Scientist: The target is a DUF721 domain-containing protein from Cytophagales, possibly just one domain of it: MYDKEYNKLPSRRTPDPKPIGEALKAFLDAQKWSVKYESNRLKVDWAKIVGEFVAQQTEKVEIRNKKIFIRVAQPTLRYELLMQKTSIIYRVNSHFGKRMIEDVVLL

The starting nanobody, numbered sequentially along its chain, is: QVQLQESGGGLVQAGGSLRLSCAASGNTSSIDSMGWYRQAPGKEREFVAGIRSGETIYADSVKGRFTISRDNAKNTVYLQMNSLKPEDTAVYYCAAFGIGEFASYWGQGTQVTVSS

Co-folded model of the target and the binder:
């Protein structure tokens, strides 16, 4: 998916007036969708970010609260990723063109 | 390009100590972290210790016995190995890891032999 539809949250054409609880829920649902979209893009592009070998060994990758959580199958690779946290942060943020993460957590 | 030169290996009796050094030269401003790996005959290379930006990391098998330190002015990392055991016998490799790319640099290794 390349193009986002109009990124307006929530639609102002819904019947008037919305209760404050409904407007807040619509906003929070849209925020959750945006996080889900970025999380899915991360998974699809992980090999581009860290290279094919690391990607093939990655069991889980997830961004949450400005942190990236990574689980890898091989303990030796886990140590290597710990040694390269700065590089991982740089590559992830460069890939998304914004400051997506500030830290790396190896599970 | 980064070049790594290890020194300080040798033969030592069990219970003894050695201090390994690894001097980095070349484009050293591109180095984020440095560390030590080792490979015993017939075994896969394993992580020993690493240092990056004020953090140190140790493999469980050496924790409490080995200490890694870094002299940023000399671009040199040290591995102080105390209470050495025969199972510490291996070729010890210095490694450096770059900023931005998953670039790694490796020394040629230095032999450490711990006799009973």
């Amino acid at each position: 998916m390349y193009d986002k539809e109009y990124n307006k949250l929530p639609s102002r054409r819904t019947p008037d007036p919305k209760p404050i609880g409904e407007a807040l829920k619509a906003f929070l649902d849209a925020q959750k969708w945006s996080v889900k979209y970025e999380s899915n893009r991360l998974k699809v592009d992980w090999a581009k970010i860290v290279g094919e070998f690391v990607a093939q060994q990655t069991e889980k990758v997830e961004i949450r609260n400005k942190k990236i959580f990574i689980r890898v199958a091989q303990p030796t690779l886990r140590y290597e990723l710990l040694m390269q946290k700065t590089s991982i942060i740089y590559r992830v943020n460069s890939h998304f063109g914004k400051r997506m993460i500030e830290d790396v957590v190896l599970l | 390009q980064v070049q790594l030169q290890e020194s300080g290996g040798g033969l030592v009796q069990a219970g003894g100590s050695l201090r390994l050094s690894c001097a980095a030269s070349g484009n050293t401003s591109s180095i984020d972290s440095m560390g030590w790996y080792r490979q015993a005959p017939g075994k896969e290379r394993e992580f020993v210790a690493g240092i990056r930006s004020g953090e140190t990391i140790y493999a469980d098998s050496v924790k409490g016995r080995f200490t890694i330190s870094r002299d940023n002015a000399k671009n040199t990392v040290y591995l102080q190995m105390n209470s050495l055991k025969p199972e510490d016998t291996a070729v010890y490799y210095c490694a450096a890891f770059g900023i931005g790319e998953f670039a790694s640099y490796w020394g040629q290794g230095t032999q450490v032999t711990v006799s009973s």

Colleague: All structures and binding outcomes here are computed predictions, not measurements.

Scientist: What happens with I51V in the binder's CDR2 and A103I in its CDR3? I51 grazes target M83, and A103 grazes target Q84.

Colleague: Predicted binding is about the same, so the starting design remains our template. V51 still grazes M83, while I103 has no steady contact. Both side chains seem peripheral.

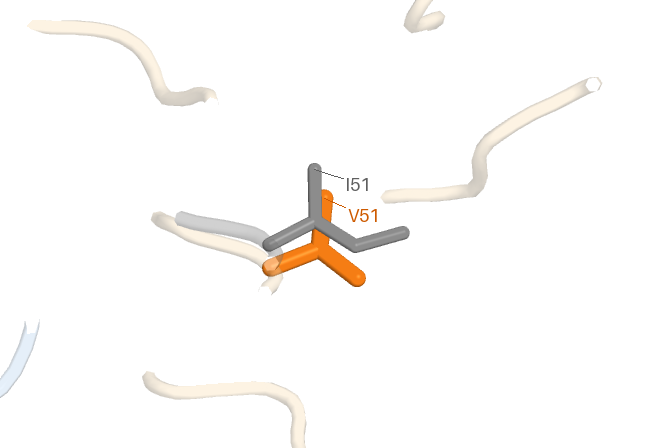
I51V, with no target residue near enough to draw; close-ups show old side chains in gray, new ones in orange and target residues in blue. Dashes in these pictures mark polar contacts in a single prediction; the discussion ignores those that don't recur across predictions.

Scientist: And F97I? This CDR3 phenylalanine rests against target M83 and Q84.

Colleague: It is a poorer predicted binder, with no reliable placement on the target. A branched aliphatic side chain may not replace the ring's broad, flat surface.

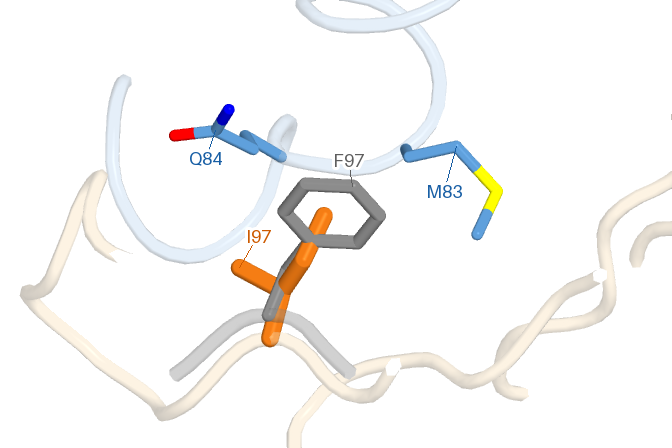
F97I with target M83 and Q84.

Scientist: How about D32Y with Y58W? In CDR1, D32 touches and hydrogen-bonds to target T86; in CDR2, Y58 brushes target Y79.

Colleague: That candidate is far less likely to bind, by the model, and its position is uncertain. Added bulk or the loss of aspartate's hydrogen bond could matter, but the two substitutions cannot be separated.

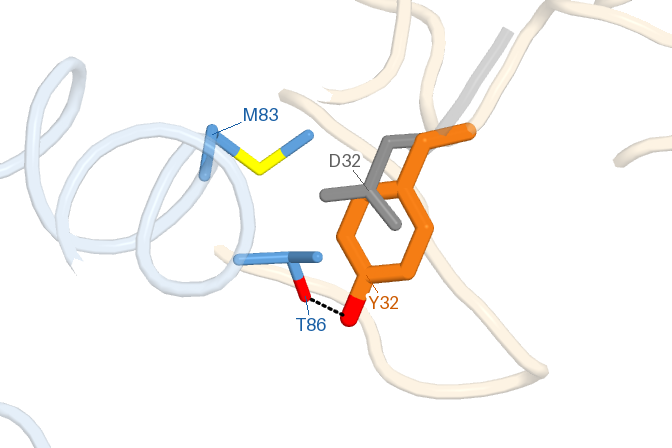
D32Y with target M83 and T86.

Scientist: Suppose the same two residues, facing target T86 and Y79, change by D32W and Y58L?

Colleague: Again we get a much poorer predicted binder without a dependable pose. Both pairs put a large ring at binder position 32, which suggests crowding, though both also remove Y58.

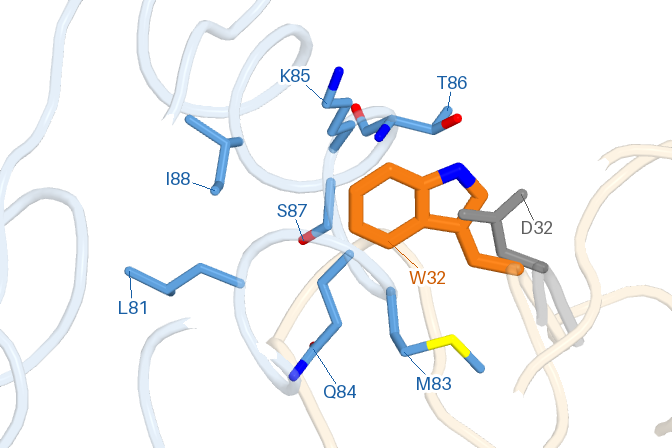
D32W laid onto the template's pose, with target L81, M83, Q84, K85, T86, S87 and I88.

Scientist: What does G100A do in CDR3? The glycine's backbone hydrogen-bonds to target S87.

Colleague: It leaves predicted binding essentially unchanged, and the template stays. A100 meets target Y90, and binder I99 gains a backbone-to-backbone hydrogen bond with S87, but binder F102 loses its contact with S87. The gains and losses may cancel.

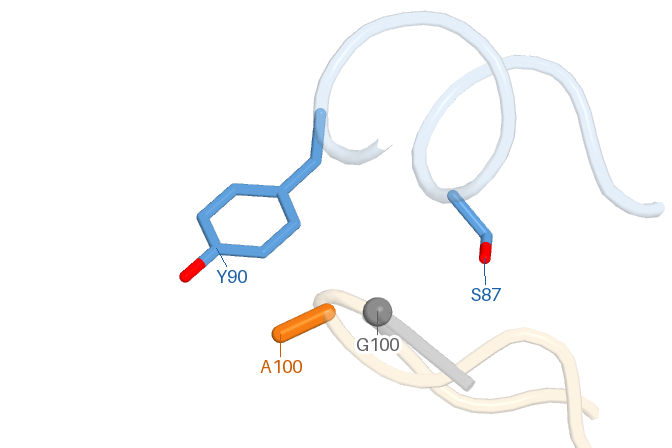
G100A with target S87 and Y90.

Scientist: What about F97Y, at the ring lying against target M83 and Q84?

Colleague: This is a better predicted binder and becomes the template. Y97 keeps both contacts. Tyrosine preserves the flat ring and adds a hydroxyl, which may suit the polar surroundings, but the contacts don't explain the gain.

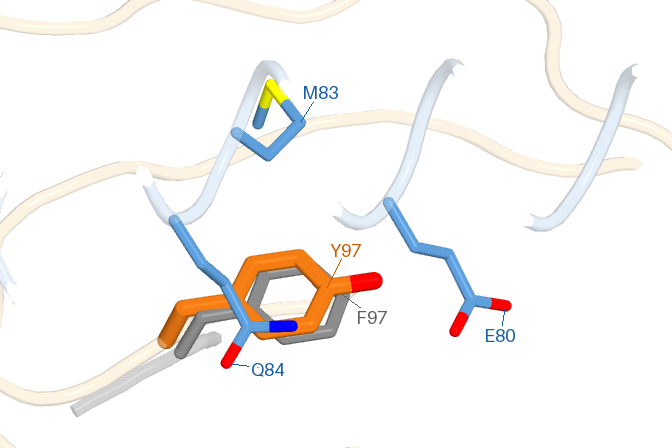
F97Y with target E80, M83 and Q84.

Scientist: And F102L? This CDR3 ring nestles among target V50, Q84, S87, I88 and R91.

Colleague: The candidate is about as likely to bind, by the model, so we keep the template. L102 retains V50, Q84 and R91 but loses S87 and I88. This partly hydrophobic patch apparently doesn't require an aromatic ring.

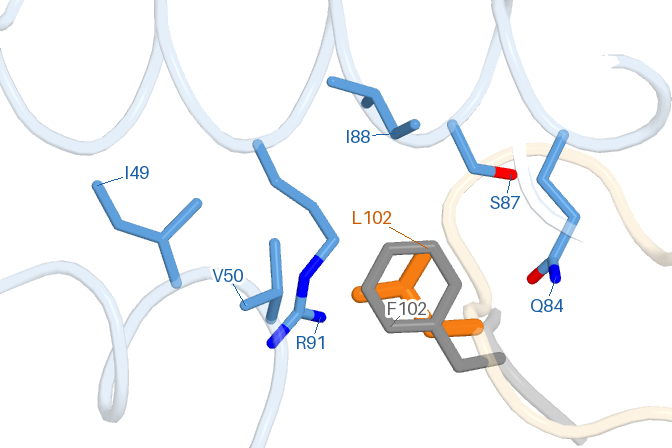
F102L with target I49, V50, Q84, S87, I88 and R91.

Scientist: Take G50S with G100M. Binder G50, in CDR2, skims target M83, while G100 bonds through its backbone to target S87.

Colleague: Together they make a far poorer predicted binder with no trustworthy pose. Alanine is tolerated at 100, so methionine may be too large there, or position 50 may lack room for a side chain.

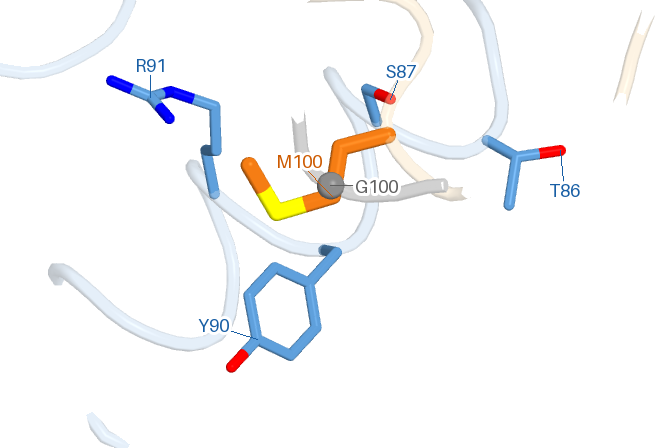
G100M laid onto the template's pose, with target T86, S87, Y90 and R91.

Scientist: What about R52D in CDR2? The arginine leans on target M83 and K85, hydrogen-bonds to T86, and sits close to K85's like charge.

Colleague: By the model, it is much less likely to bind, and no clear pose emerges. An opposite charge might seem attractive beside K85, but aspartate offers little nonpolar surface to M83.

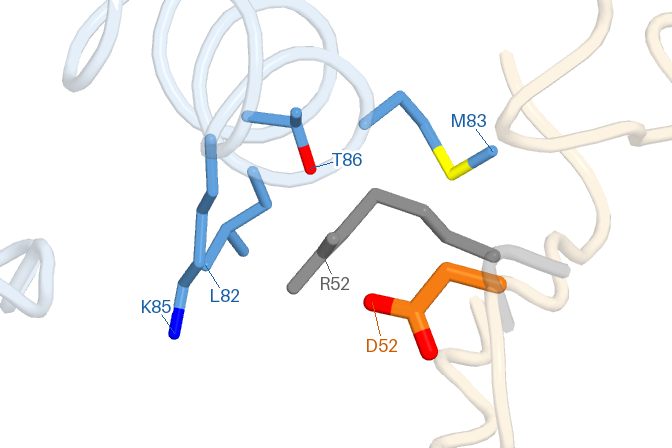
R52D with target L82, M83, K85 and T86.

Scientist: Then R52K, keeping the positive charge beside target M83, K85 and T86?

Colleague: That too is a far poorer predicted binder, without a settled position. Charge alone evidently isn't what arginine supplies. Lysine may reproduce its packing and hydrogen bonding poorly while still repelling K85.

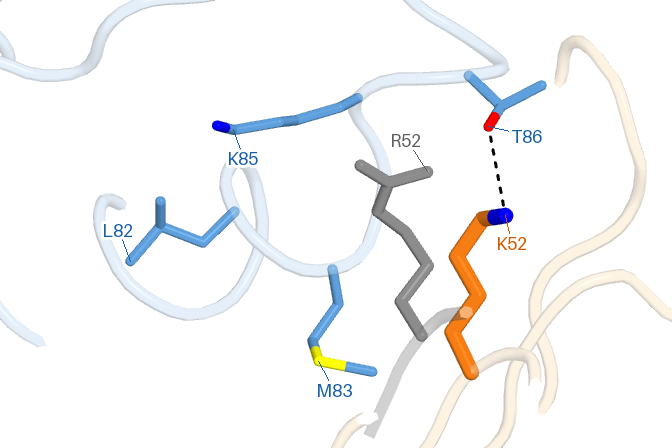
R52K with target L82, M83, K85 and T86.

Scientist: How does R52Y fare with Y97Q? Both original residues touch target M83, with R52 also reaching K85 and T86, and Y97 reaching Q84.

Colleague: The pair is far less likely to bind, by the model, and cannot be placed reliably. Losing the ring at 97 is a plausible cause, given F97I, but tyrosine at 52 could contribute.

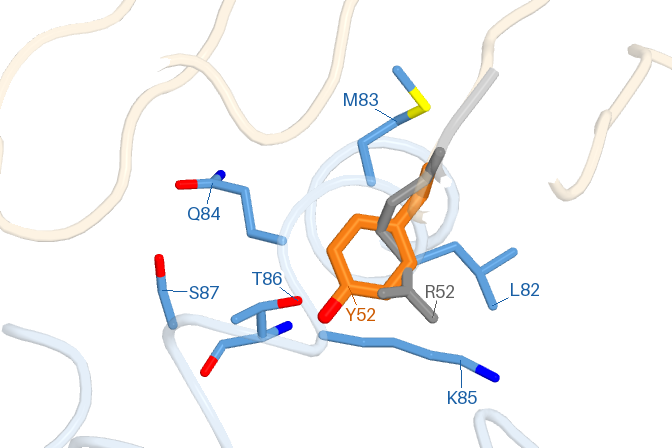
R52Y laid onto the template's pose, with target L82, M83, Q84, K85, T86 and S87.

Scientist: And R52V with I99F? R52 contacts target M83, K85 and T86, while I99 in CDR3 only brushes target T86 and S87.

Colleague: They give a better predicted binder, and both enter the template. V52 keeps the packing against M83 and K85, and F99 lies against T86 and Y90, although binder E101 loses a backbone hydrogen bond to S87. Valine may preserve nonpolar contact without charge repulsion, while the new ring covers more surface. Neither can be credited alone.

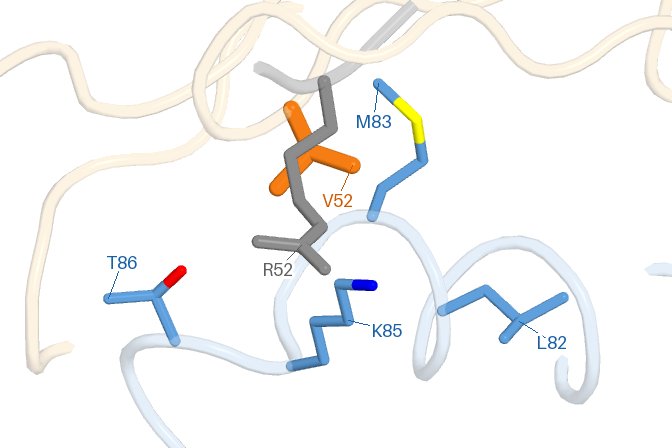
R52V with target L82, M83, K85 and T86.

Scientist: What about G98L and F102I in CDR3? G98 grazes target S87, and F102 sits among target V50, Q84, S87, I88 and R91.

Colleague: This candidate is much more likely to bind, by the model, and becomes the template. L98's backbone hydrogen-bonds to S87, and I102 keeps the ring's contacts except Q84. Binder A103 gains a backbone hydrogen bond to target Q84, and binder S104 bonds to target E80. The loop may settle more snugly along the helix, though each substitution's share is unknown.

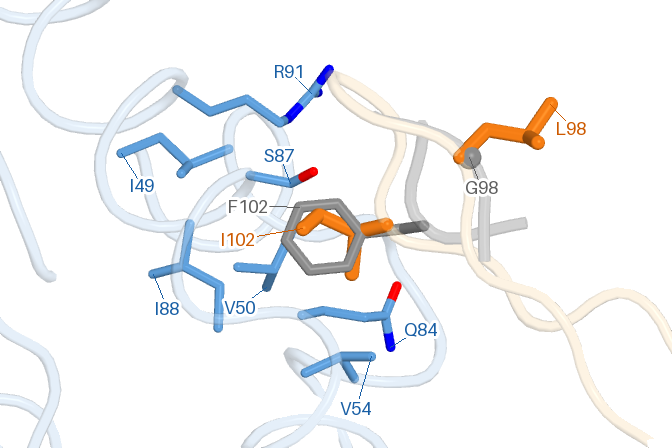
F102I and G98L with target I49, V50, V54, Q84, S87, I88 and R91.

Scientist: What happens with S104R, at the CDR3 serine hydrogen-bonded to target E80?

Colleague: It is a far poorer predicted binder. Yet R104 touches E80 and forms a salt bridge with it, and binder D32, S33 and V52 gain packing against target T86, M83 and K85, respectively. These contacts don't explain the drop, so a new salt bridge is no guarantee of improvement.

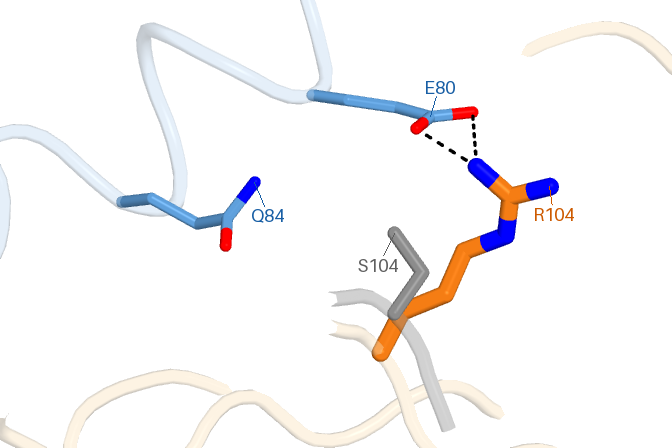
S104R with target E80 and Q84.

Scientist: And I51L with Y97L? Binder I51 skims target M83, while Y97 now covers target E80, M83 and Q84.

Colleague: The model makes this candidate far less likely to bind and finds no convincing pose. I51L may contribute, but every candidate lacking a ring at 97 fares worse, which suggests that the flat surface matters.

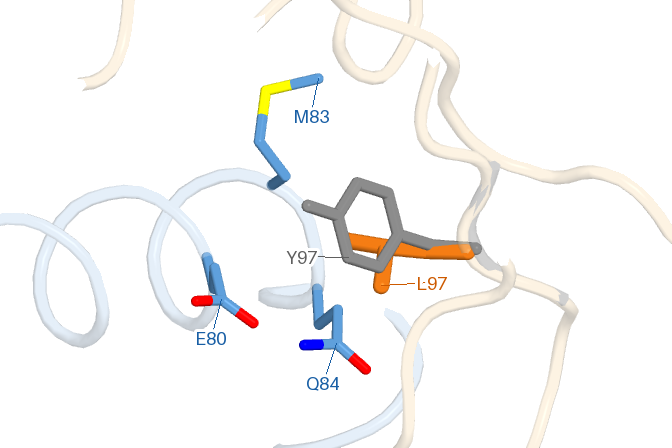
Y97L laid onto the template's pose, with target E80, M83 and Q84.

Scientist: How about D32Y with I102L? D32 now only grazes target T86, and I102 contacts target V50, S87, I88 and R91.

Colleague: The result is a much poorer predicted binder. Y32 hydrogen-bonds to S87 and the backbones of M83 and Q84, and presses against Q84 and T86. Binder I57 gains contact with target Y79, and binder E101 a backbone bond to S87. However, L102 trades S87 and I88 for Q84, and binder S104 loses its bond to E80. Either substitution might shift CDR3 out of its favored fit.

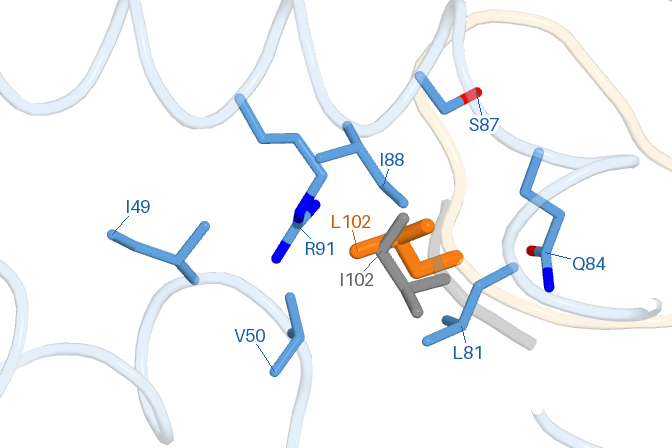
I102L with target I49, V50, L81, Q84, S87, I88 and R91.

Scientist: Which design comes out best overall?

Colleague: The template carrying R52V, F97Y, G98L, I99F and F102I. It is a far better predicted binder than the start, with a confidently modelled interface: QVQLQESGGGLVQAGGSLRLSCAASGNTSSIDSMGWYRQAPGKEREFVAGIVSGETIYADSVKGRFTISRDNAKNTVYLQMNSLKPEDTAVYYCAAYLFGEIASYWGQGTQVTVSS

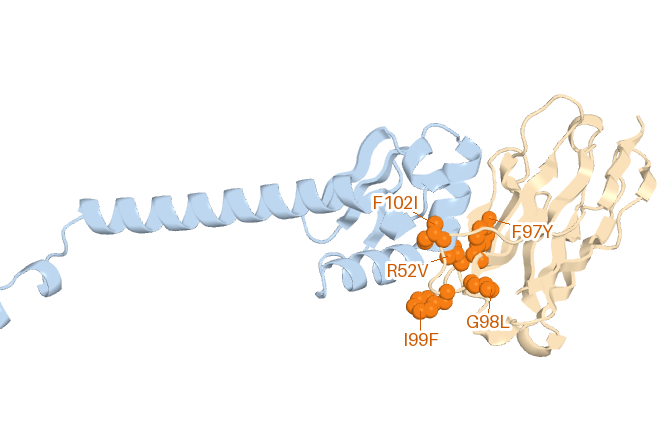
The final complex, with the target pale blue, the binder pale orange and side chains that differ from the start as orange spheres.

Scientist: So what does this target want from a binder?

Colleague: The predictions favor covering its helical face around M83, Q84 and S87, largely with CDR3. They favor an aromatic ring at binder position 97, preferably tyrosine, over target E80, M83 and Q84. The best design also places a ring at 99 against target T86 and Y90, isoleucine at 102 against V50, S87, I88 and R91, and valine at 52 against M83, although these arrive in paired substitutions.

Hydrogen bonds accompany that packing. The backbones of binder L98, G100 and A103 engage target S87, R91 and Q84, while the small, polar S104 and S33 meet E80 and M83's backbone, respectively. Binder Y37, R45, F47 and I57, all unchanged, cover target T76, Y79, E80, L82 and M83.

The predictions argue against losing the ring at 97, placing aspartate or lysine at 52, or putting arginine at 104. On weaker evidence from pairs, they also discourage large rings at 32 and replacing both glycines, 50 and 100, with larger residues.